# A minibinder against a phage endonuclease I family protein

Target, a Hyphomicrobiales protein or possibly one domain of it: MRNKFEQKVAKQVGQGFSYEAKRLPYTIEHTYLPDWINEQTKEIIEAKGRFTASDRQKMLAVKLAHPDYTITIVFQNPTLPINKGSKTTYASWCDKYGFAWRKA

Starting binder, 67 residues: QRHYGDTPEEIKASFDRRVAELKQIPKIRELAEVSVEYYREGAKDPEEAARAAYEAMATMDDAVRLQ

The predicted pose of the binder on its target:
């Protein structure tokens, strides 16, 4: 639990301090920067070579937060599976979750 | 907003509970499903599982807050 550096510091902190005693919540606002955006037509274009689970979760969160935008994902390889051995490809994932897509 | 637990087990339990709750909300259900995928891909050991669950919950809760 403690390492040698923290053990050294512990000898220095004095009375009244409690080690790892309380969690303090804080908030970070995340923002998304589209690769391309057209504000007049409310269109977003996002270019992807790899389309990871993190990417997929983010794009769904963005779509939900900004339902007035239409999102198109431009893939290098849209037929790649989302995971090794998956029947779901990048393209079919997009079809399922309501994203337009194109091949680059 | 709120912390999701102090141990990997507590964080995982919070994640499972939150997914179940959010799957009942039509606008959020698909995000909850994909967040389970995110968790599964990130959960290689107990510490990675806790991190993945925490990050997935934060994403879902941010989406709910912005609704």
């Amino acid at each position: 639990m403690r390492n040698k550096f923290e053990q050294k510091v512990a000898k220095q902190v004095g009375q009244g301090f409690s080690y790892e005693a309380k969690r303090l919540p804080y908030t970070i606002e995340h923002t998304y920067l589209p690769d391309w955006i057209n504000e007049q037509t409310k269109e977003i274009i996002e270019a992807k070579g790899r389309f990871t689970a993190s990417d997929r979760q983010k794009m769904l969160a963005v779509k939900l937060a900004h339902p007035d935008y239409t999102i198109t994902i431009v893939f290098q390889n849209p037929t790649l599976p989302i995971n090794k051995g998956s029947k779901t490809t990048y393209a079919s994932w997009c079809d399922k979750y309501g994203f337009a897509w194109r091949k680059a | 907003q709120r912390h999701y637990g102090d141990t990997p087990e507590e964080i995982k339990a919070s994640f499972d509970r939150r997914v179940a709750e959010l799957k009942q909300i039509p606008k959020i259900r698909e995000l909850a499903e994909v967040s389970v995928e995110y968790y599964r891909e990130g959960a290689k050991d107990p510490e990675e599982a806790a991190r993945a669950a925490y990050e997935a919950m934060a994403t879902m809760d941010d989406a709910v807050r912005l609704q």

The site comprised a helical face of the target running from Ala53 to Ala65, nearby Trp93 and Tyr97, and loop residues including Arg23, Glu29 and His30. All structures were modeled, so every binding effect here is a prediction, not a measurement.

Each mutant was built on and compared with the template, meaning the best design up to that point. Substitutions always refer to the binder.

## Helix 2 and the helical face

Glu30Asn+Val34Leu+Ser35Leu altered residues that met, respectively, target Tyr97, a patch around Leu60, and Gln57. The combination was predicted to reduce affinity. No reliable pose emerged, and no single substitution could be blamed.

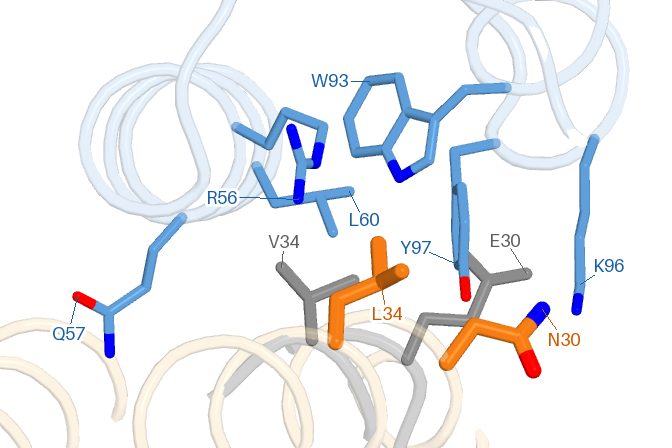
Val34Leu and Glu30Asn laid onto the template's pose near target Leu60 and Tyr97, with old side chains gray, new ones orange and target residues blue. Only one of the repeated predictions is pictured each time, with dashes for its possible hydrogen bonds; the text follows the consensus of the predictions, so the two can differ.

Tyr38Ser removed a ring lying against target Ala53, Ser54 and Gln57. The mutant showed improved predicted binding and became the template. Ser38 hydrogen-bonded to Gln57, while binder Glu41 left target Arg56 and Asn83 for the backbone of Ala53 and Ser54. The smaller side chain probably let the helix settle closer.

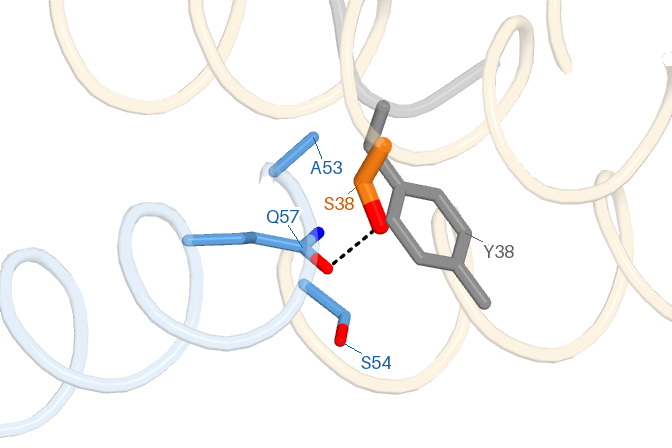
Tyr38Ser beside target Ala53, Ser54 and Gln57.

Val34Leu alone lengthened the side chain nestled among target Arg56, Gln57, Leu60 and Tyr97. It sharply lowered predicted binding. The binder could not be placed with confidence, suggesting that this hollow had no room for leucine.

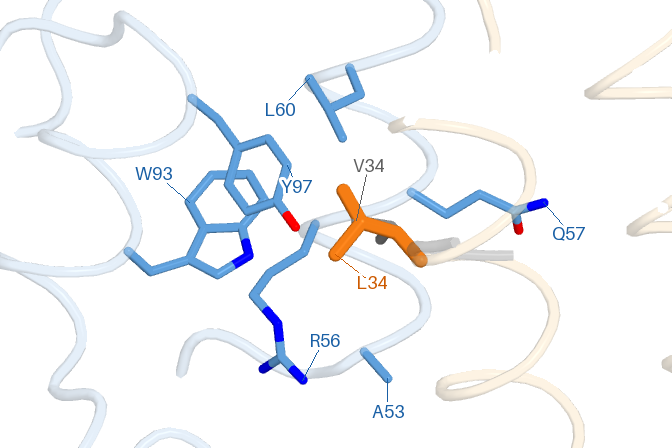
Val34Leu on the template's pose, amid target Arg56, Gln57, Leu60 and Tyr97.

Glu30Ile+Ala63Leu put branched hydrophobes where the binder touched target Tyr97 and Ala61. Computed affinity fell steeply. Without a dependable pose, crowding at either position remained a guess.

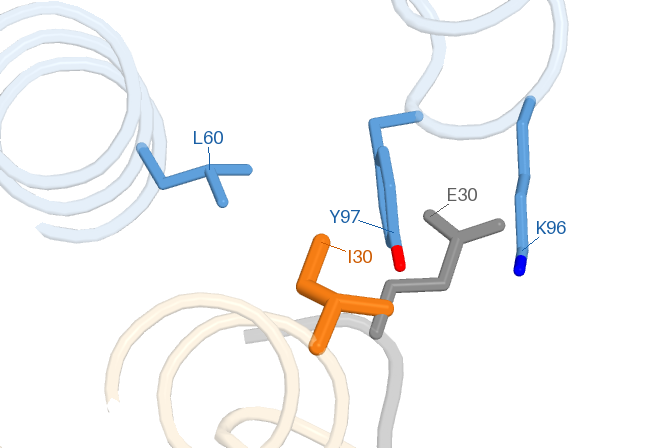
Glu30Ile near target Leu60, Lys96 and Tyr97.

## Around target Gln57 and Ala53

Thr59Ile replaced a helix 3 residue resting on target Gln57. The modeled hold tightened, and the substitution was kept. Ile59 reached target His30 as well as Gln57, so a larger nonpolar side chain apparently bridged loop and helix better, although some peripheral packing was lost.

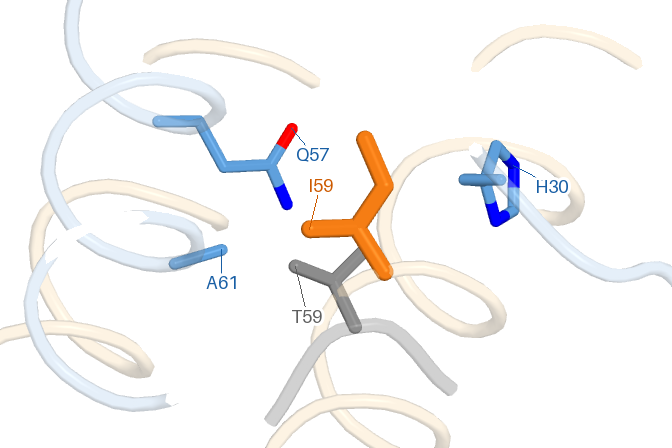
Thr59Ile among target His30, Gln57 and Ala61.

Arg2Trp+Glu10Ser+Glu41Arg changed a residue grazing target Tyr26 and Thr27, another without lasting contact, and the acid bonded to the Ala53 and Ser54 backbone. The set greatly reduced predicted affinity. Arg41 still touched Ala53 but lacked those hydrogen bonds, a plausible though unisolated cause.

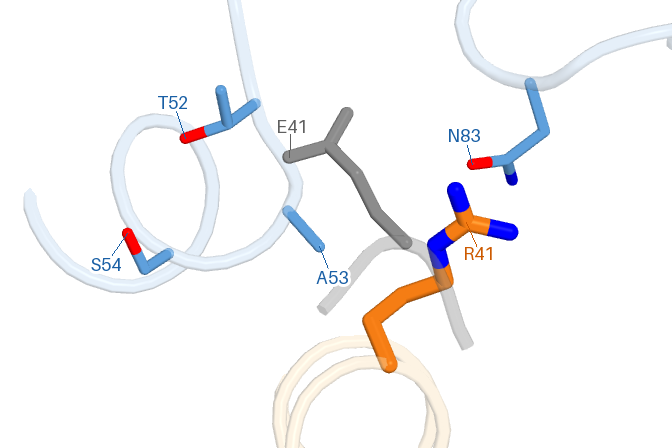
Glu41Arg near target Thr52, Ala53, Ser54 and Asn83.

Ala56Ile enlarged a helix 3 residue whose backbone hydrogen-bonded to target Gln57. The mutant showed much weaker predicted binding. Its pose was uncertain; the added bulk may have kept the backbone away from Gln57.

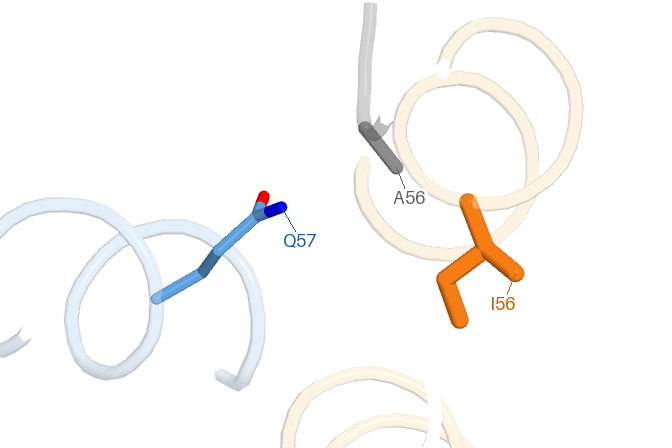
Ala56Ile on the template's pose beside target Gln57.

Arg2Lys+Glu41Leu revisited the light contact with target Tyr26 and Thr27 and the bonds to the Ala53 and Ser54 backbone. It lowered predicted binding substantially. Lys2 made no lasting contact, and Leu41 lay against target Ala53 and Asn83 without hydrogen bonding. Nonpolar packing seemed a poor replacement for a carboxylate accepting bonds from backbone amides.

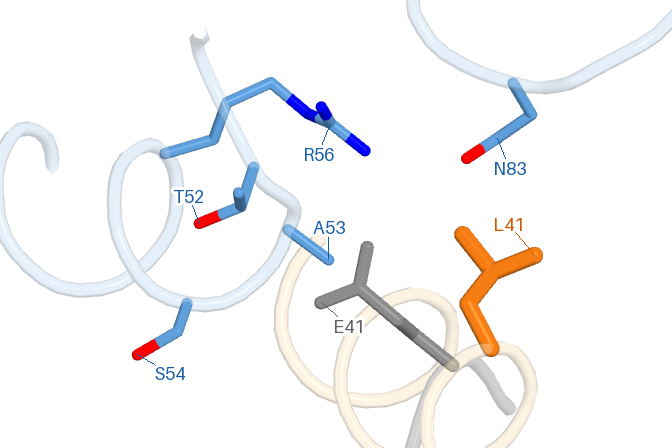
Glu41Leu near target Ala53, Ser54 and Asn83.

His3Met+Glu37Leu+Glu41Asp affected a faint contact with target Arg23, a salt bridge to Arg56, and the same backbone bonds. Computed affinity dropped far below the template's. No trustworthy pose resulted; removing one acid and shortening the other may both have mattered.

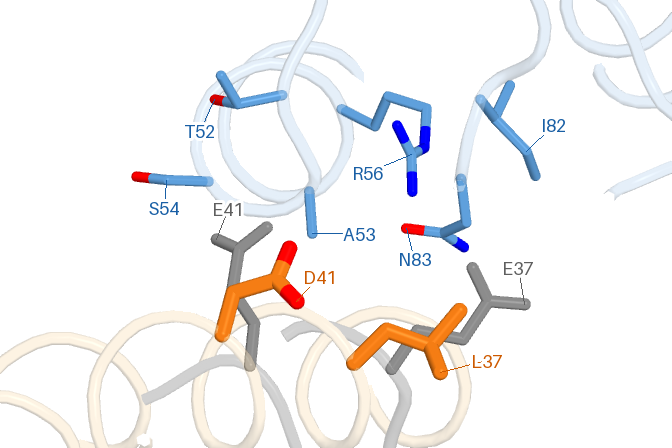
Glu41Asp and Glu37Leu near target Ala53, Ser54 and Arg56.

Arg2Glu+Val34Leu+Ser35Asn altered residues by target Tyr26, in the Leu60 hollow, and hydrogen-bonded to Gln57. The modeled hold became far looser. The pose was unresolved, and since Val34Leu had done as much alone, little could be learned about its companions.

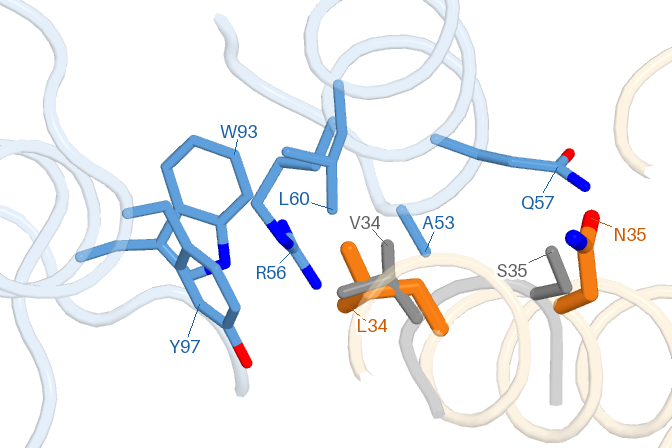
Val34Leu and Ser35Asn on the template's pose near target Gln57, Leu60 and Tyr97.

## Target Tyr97 and the helix 3 contacts

Glu30Leu exchanged the acid lying on target Tyr97 for a hydrophobe. It was predicted to reduce affinity. Leu30 still met Tyr97, so the contacts did not explain the loss, though nearby target Lys96 might favor a negative charge.

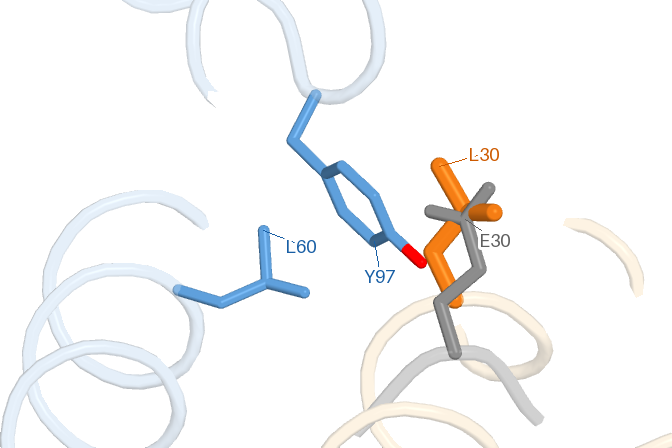
Glu30Leu beside target Leu60 and Tyr97.

Ala58Ser+Gln67Ser changed a residue brushing target His30 and the terminal residue, which bonded to the Leu64 backbone. The mutant showed improved predicted binding, and both substitutions were carried forward. Ser67 rested on Leu64, while binder Ser58 and Glu55 formed hydrogen bonds to His30. Those bonds may have driven the gain, but neither substitution was tried alone.

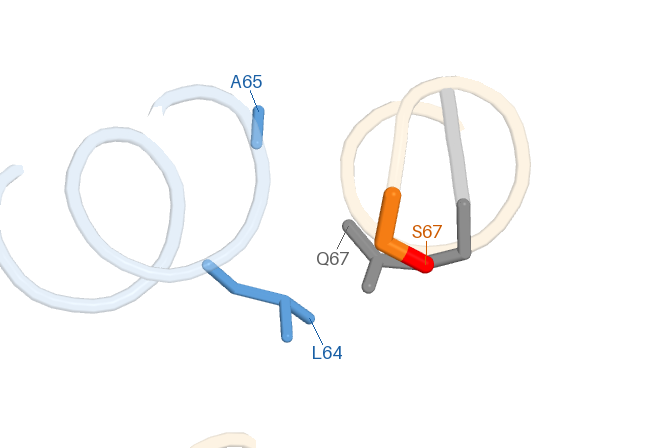
Gln67Ser beside target Leu64 and Ala65.

Ala63Pro changed the helix 3 residue touching target Ala61. It lowered predicted binding severely. Pro63 made no stable contact, and the binder lost its Asp6 salt bridge to target Arg23 and its Glu55 bond to His30. Proline, lacking an amide hydrogen, probably disrupted the helix.

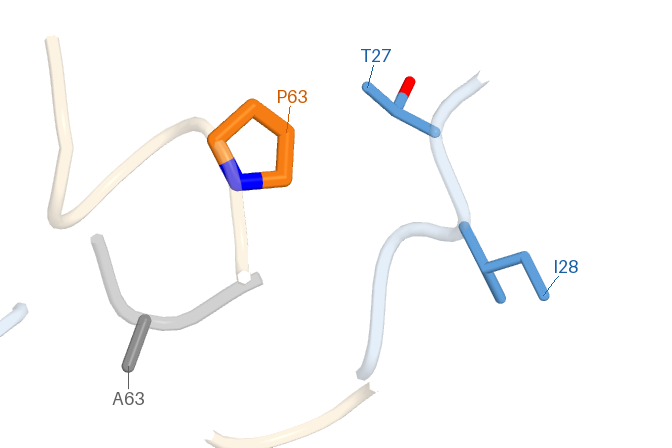
Ala63Pro with target Thr27 and Ile28, the template laid onto the mutant's pose.

Asp6Phe+Leu66Tyr placed aromatic rings at the salt bridge to target Arg23 and the contact with Ala65. Computed affinity declined sharply. Phe6 found no regular partner and Tyr66 only skimmed target Glu29, so two interactions had apparently been given up for little.

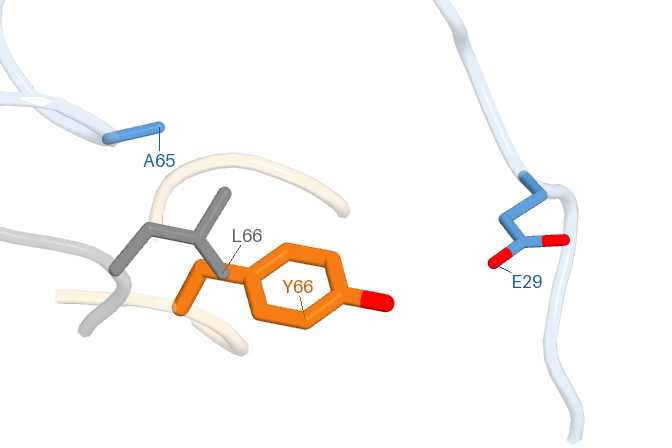
Leu66Tyr near target Glu29 and Ala65.

Ala56Leu+Met60Ser+Arg65His involved the backbone bond to target Gln57, a slight contact with the same residue, and a salt bridge to Glu29. The modeled hold loosened greatly. No credible pose remained; bulk at binder position 56 and loss of charge at 65 were both plausible causes.

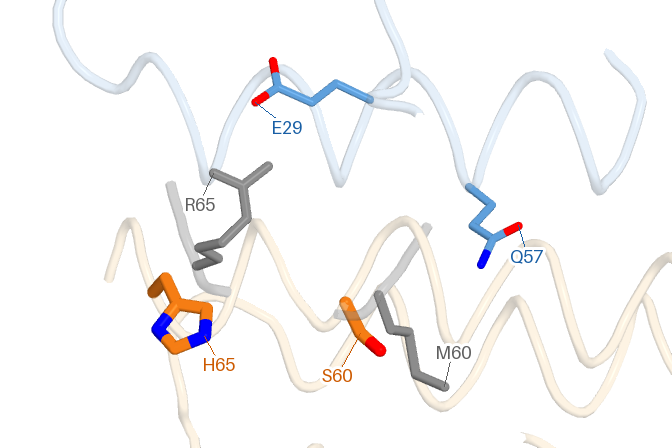
Arg65His and Met60Ser on the template's pose near target Glu29 and Gln57.

## The rim of the site

Glu30Asp shortened the acid on target Tyr97. It was roughly neutral for predicted affinity and was not adopted. Asp30 preserved the contact, suggesting that charge mattered more here than length.

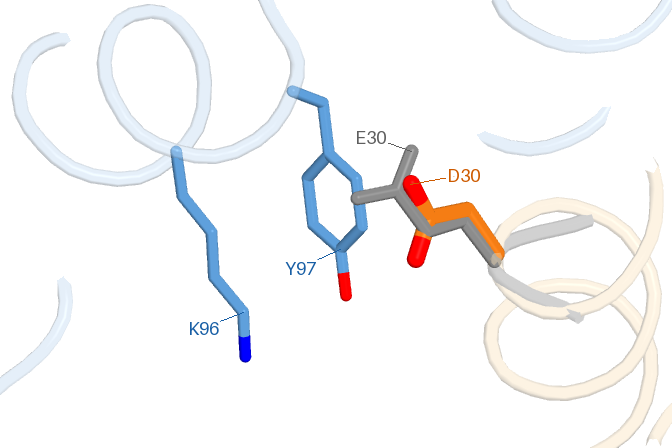
Glu30Asp near target Lys96 and Tyr97.

Lys44Arg changed a helix 2 residue with no consistent target contact. The mutant showed essentially unchanged predicted binding, and the template stood. Arg44 merely grazed target Asn83, as suited a conservative change at the edge.

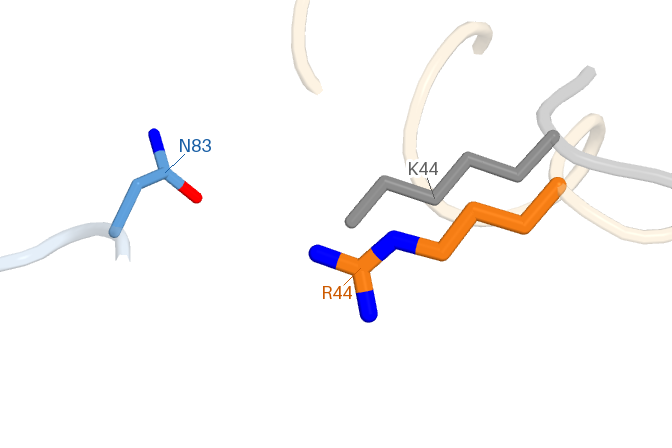
Lys44Arg near target Asn83.

Ile28Tyr+Glu30Asp+Leu66His altered residues lying against target Leu64, Tyr97 and Ala65, respectively. It raised predicted binding, and all three were kept. His66 hydrogen-bonded to target Glu29, Asp30 stayed on Tyr97, and Tyr28 scarcely reached Leu64. Binder Asp62 packed against target His30, despite coming close to the like charge of Glu29. Because Glu30Asp alone had been neutral, the gain probably involved the other two, perhaps through the His66 bond.

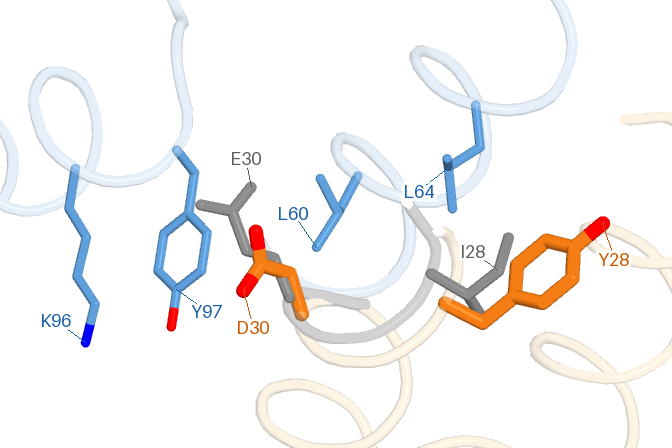
Glu30Asp and Ile28Tyr near target Leu60, Leu64 and Tyr97.

## What the target wants

That mutant was the best overall, with a confidently modeled interface and far better predicted binding than the start. It carried Ile28Tyr+Glu30Asp+Tyr38Ser+Ala58Ser+Thr59Ile+Leu66His+Gln67Ser.

Final binder: QRHYGDTPEEIKASFDRRVAELKQIPKYRDLAEVSVESYREGAKDPEEAARAAYEAMSIMDDAVRHS

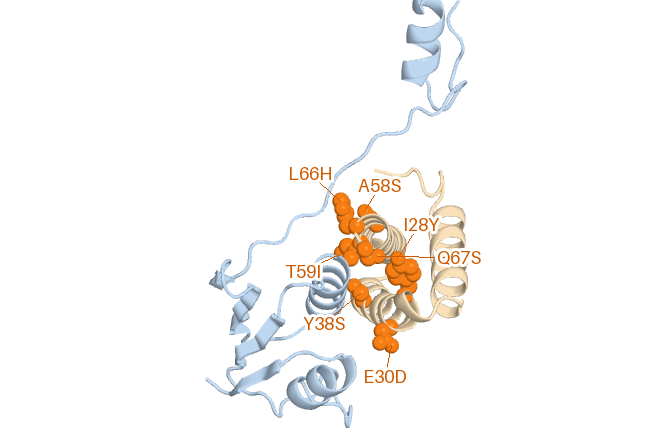
The final complex, with the target pale blue, the binder pale orange and the substituted side chains as orange spheres.

The predictions favored a close fit around target Gln57, made by binder Ser35, Ser38, the Ala56 backbone and a nonpolar Ile59. Beside it, the hollow lined by target Leu60, Trp93 and Tyr97 suited compact Val34, while binder Leu31 and Ala63 covered target Ala61.

Polar partners were favored around this center: binder Glu41 for the target's Ala53 and Ser54 backbone, Glu37 for Arg56, Asp6 for Arg23, and Arg65 and His66 for Glu29. The evidence for these came from contacts and combined substitutions, so it was less direct. Binder position 30 did best with either acid against target Tyr97.

The predictions argued against extra bulk at binder positions 34, 38 and 56, proline within helix 3, and trading the interface acids for hydrophobic side chains.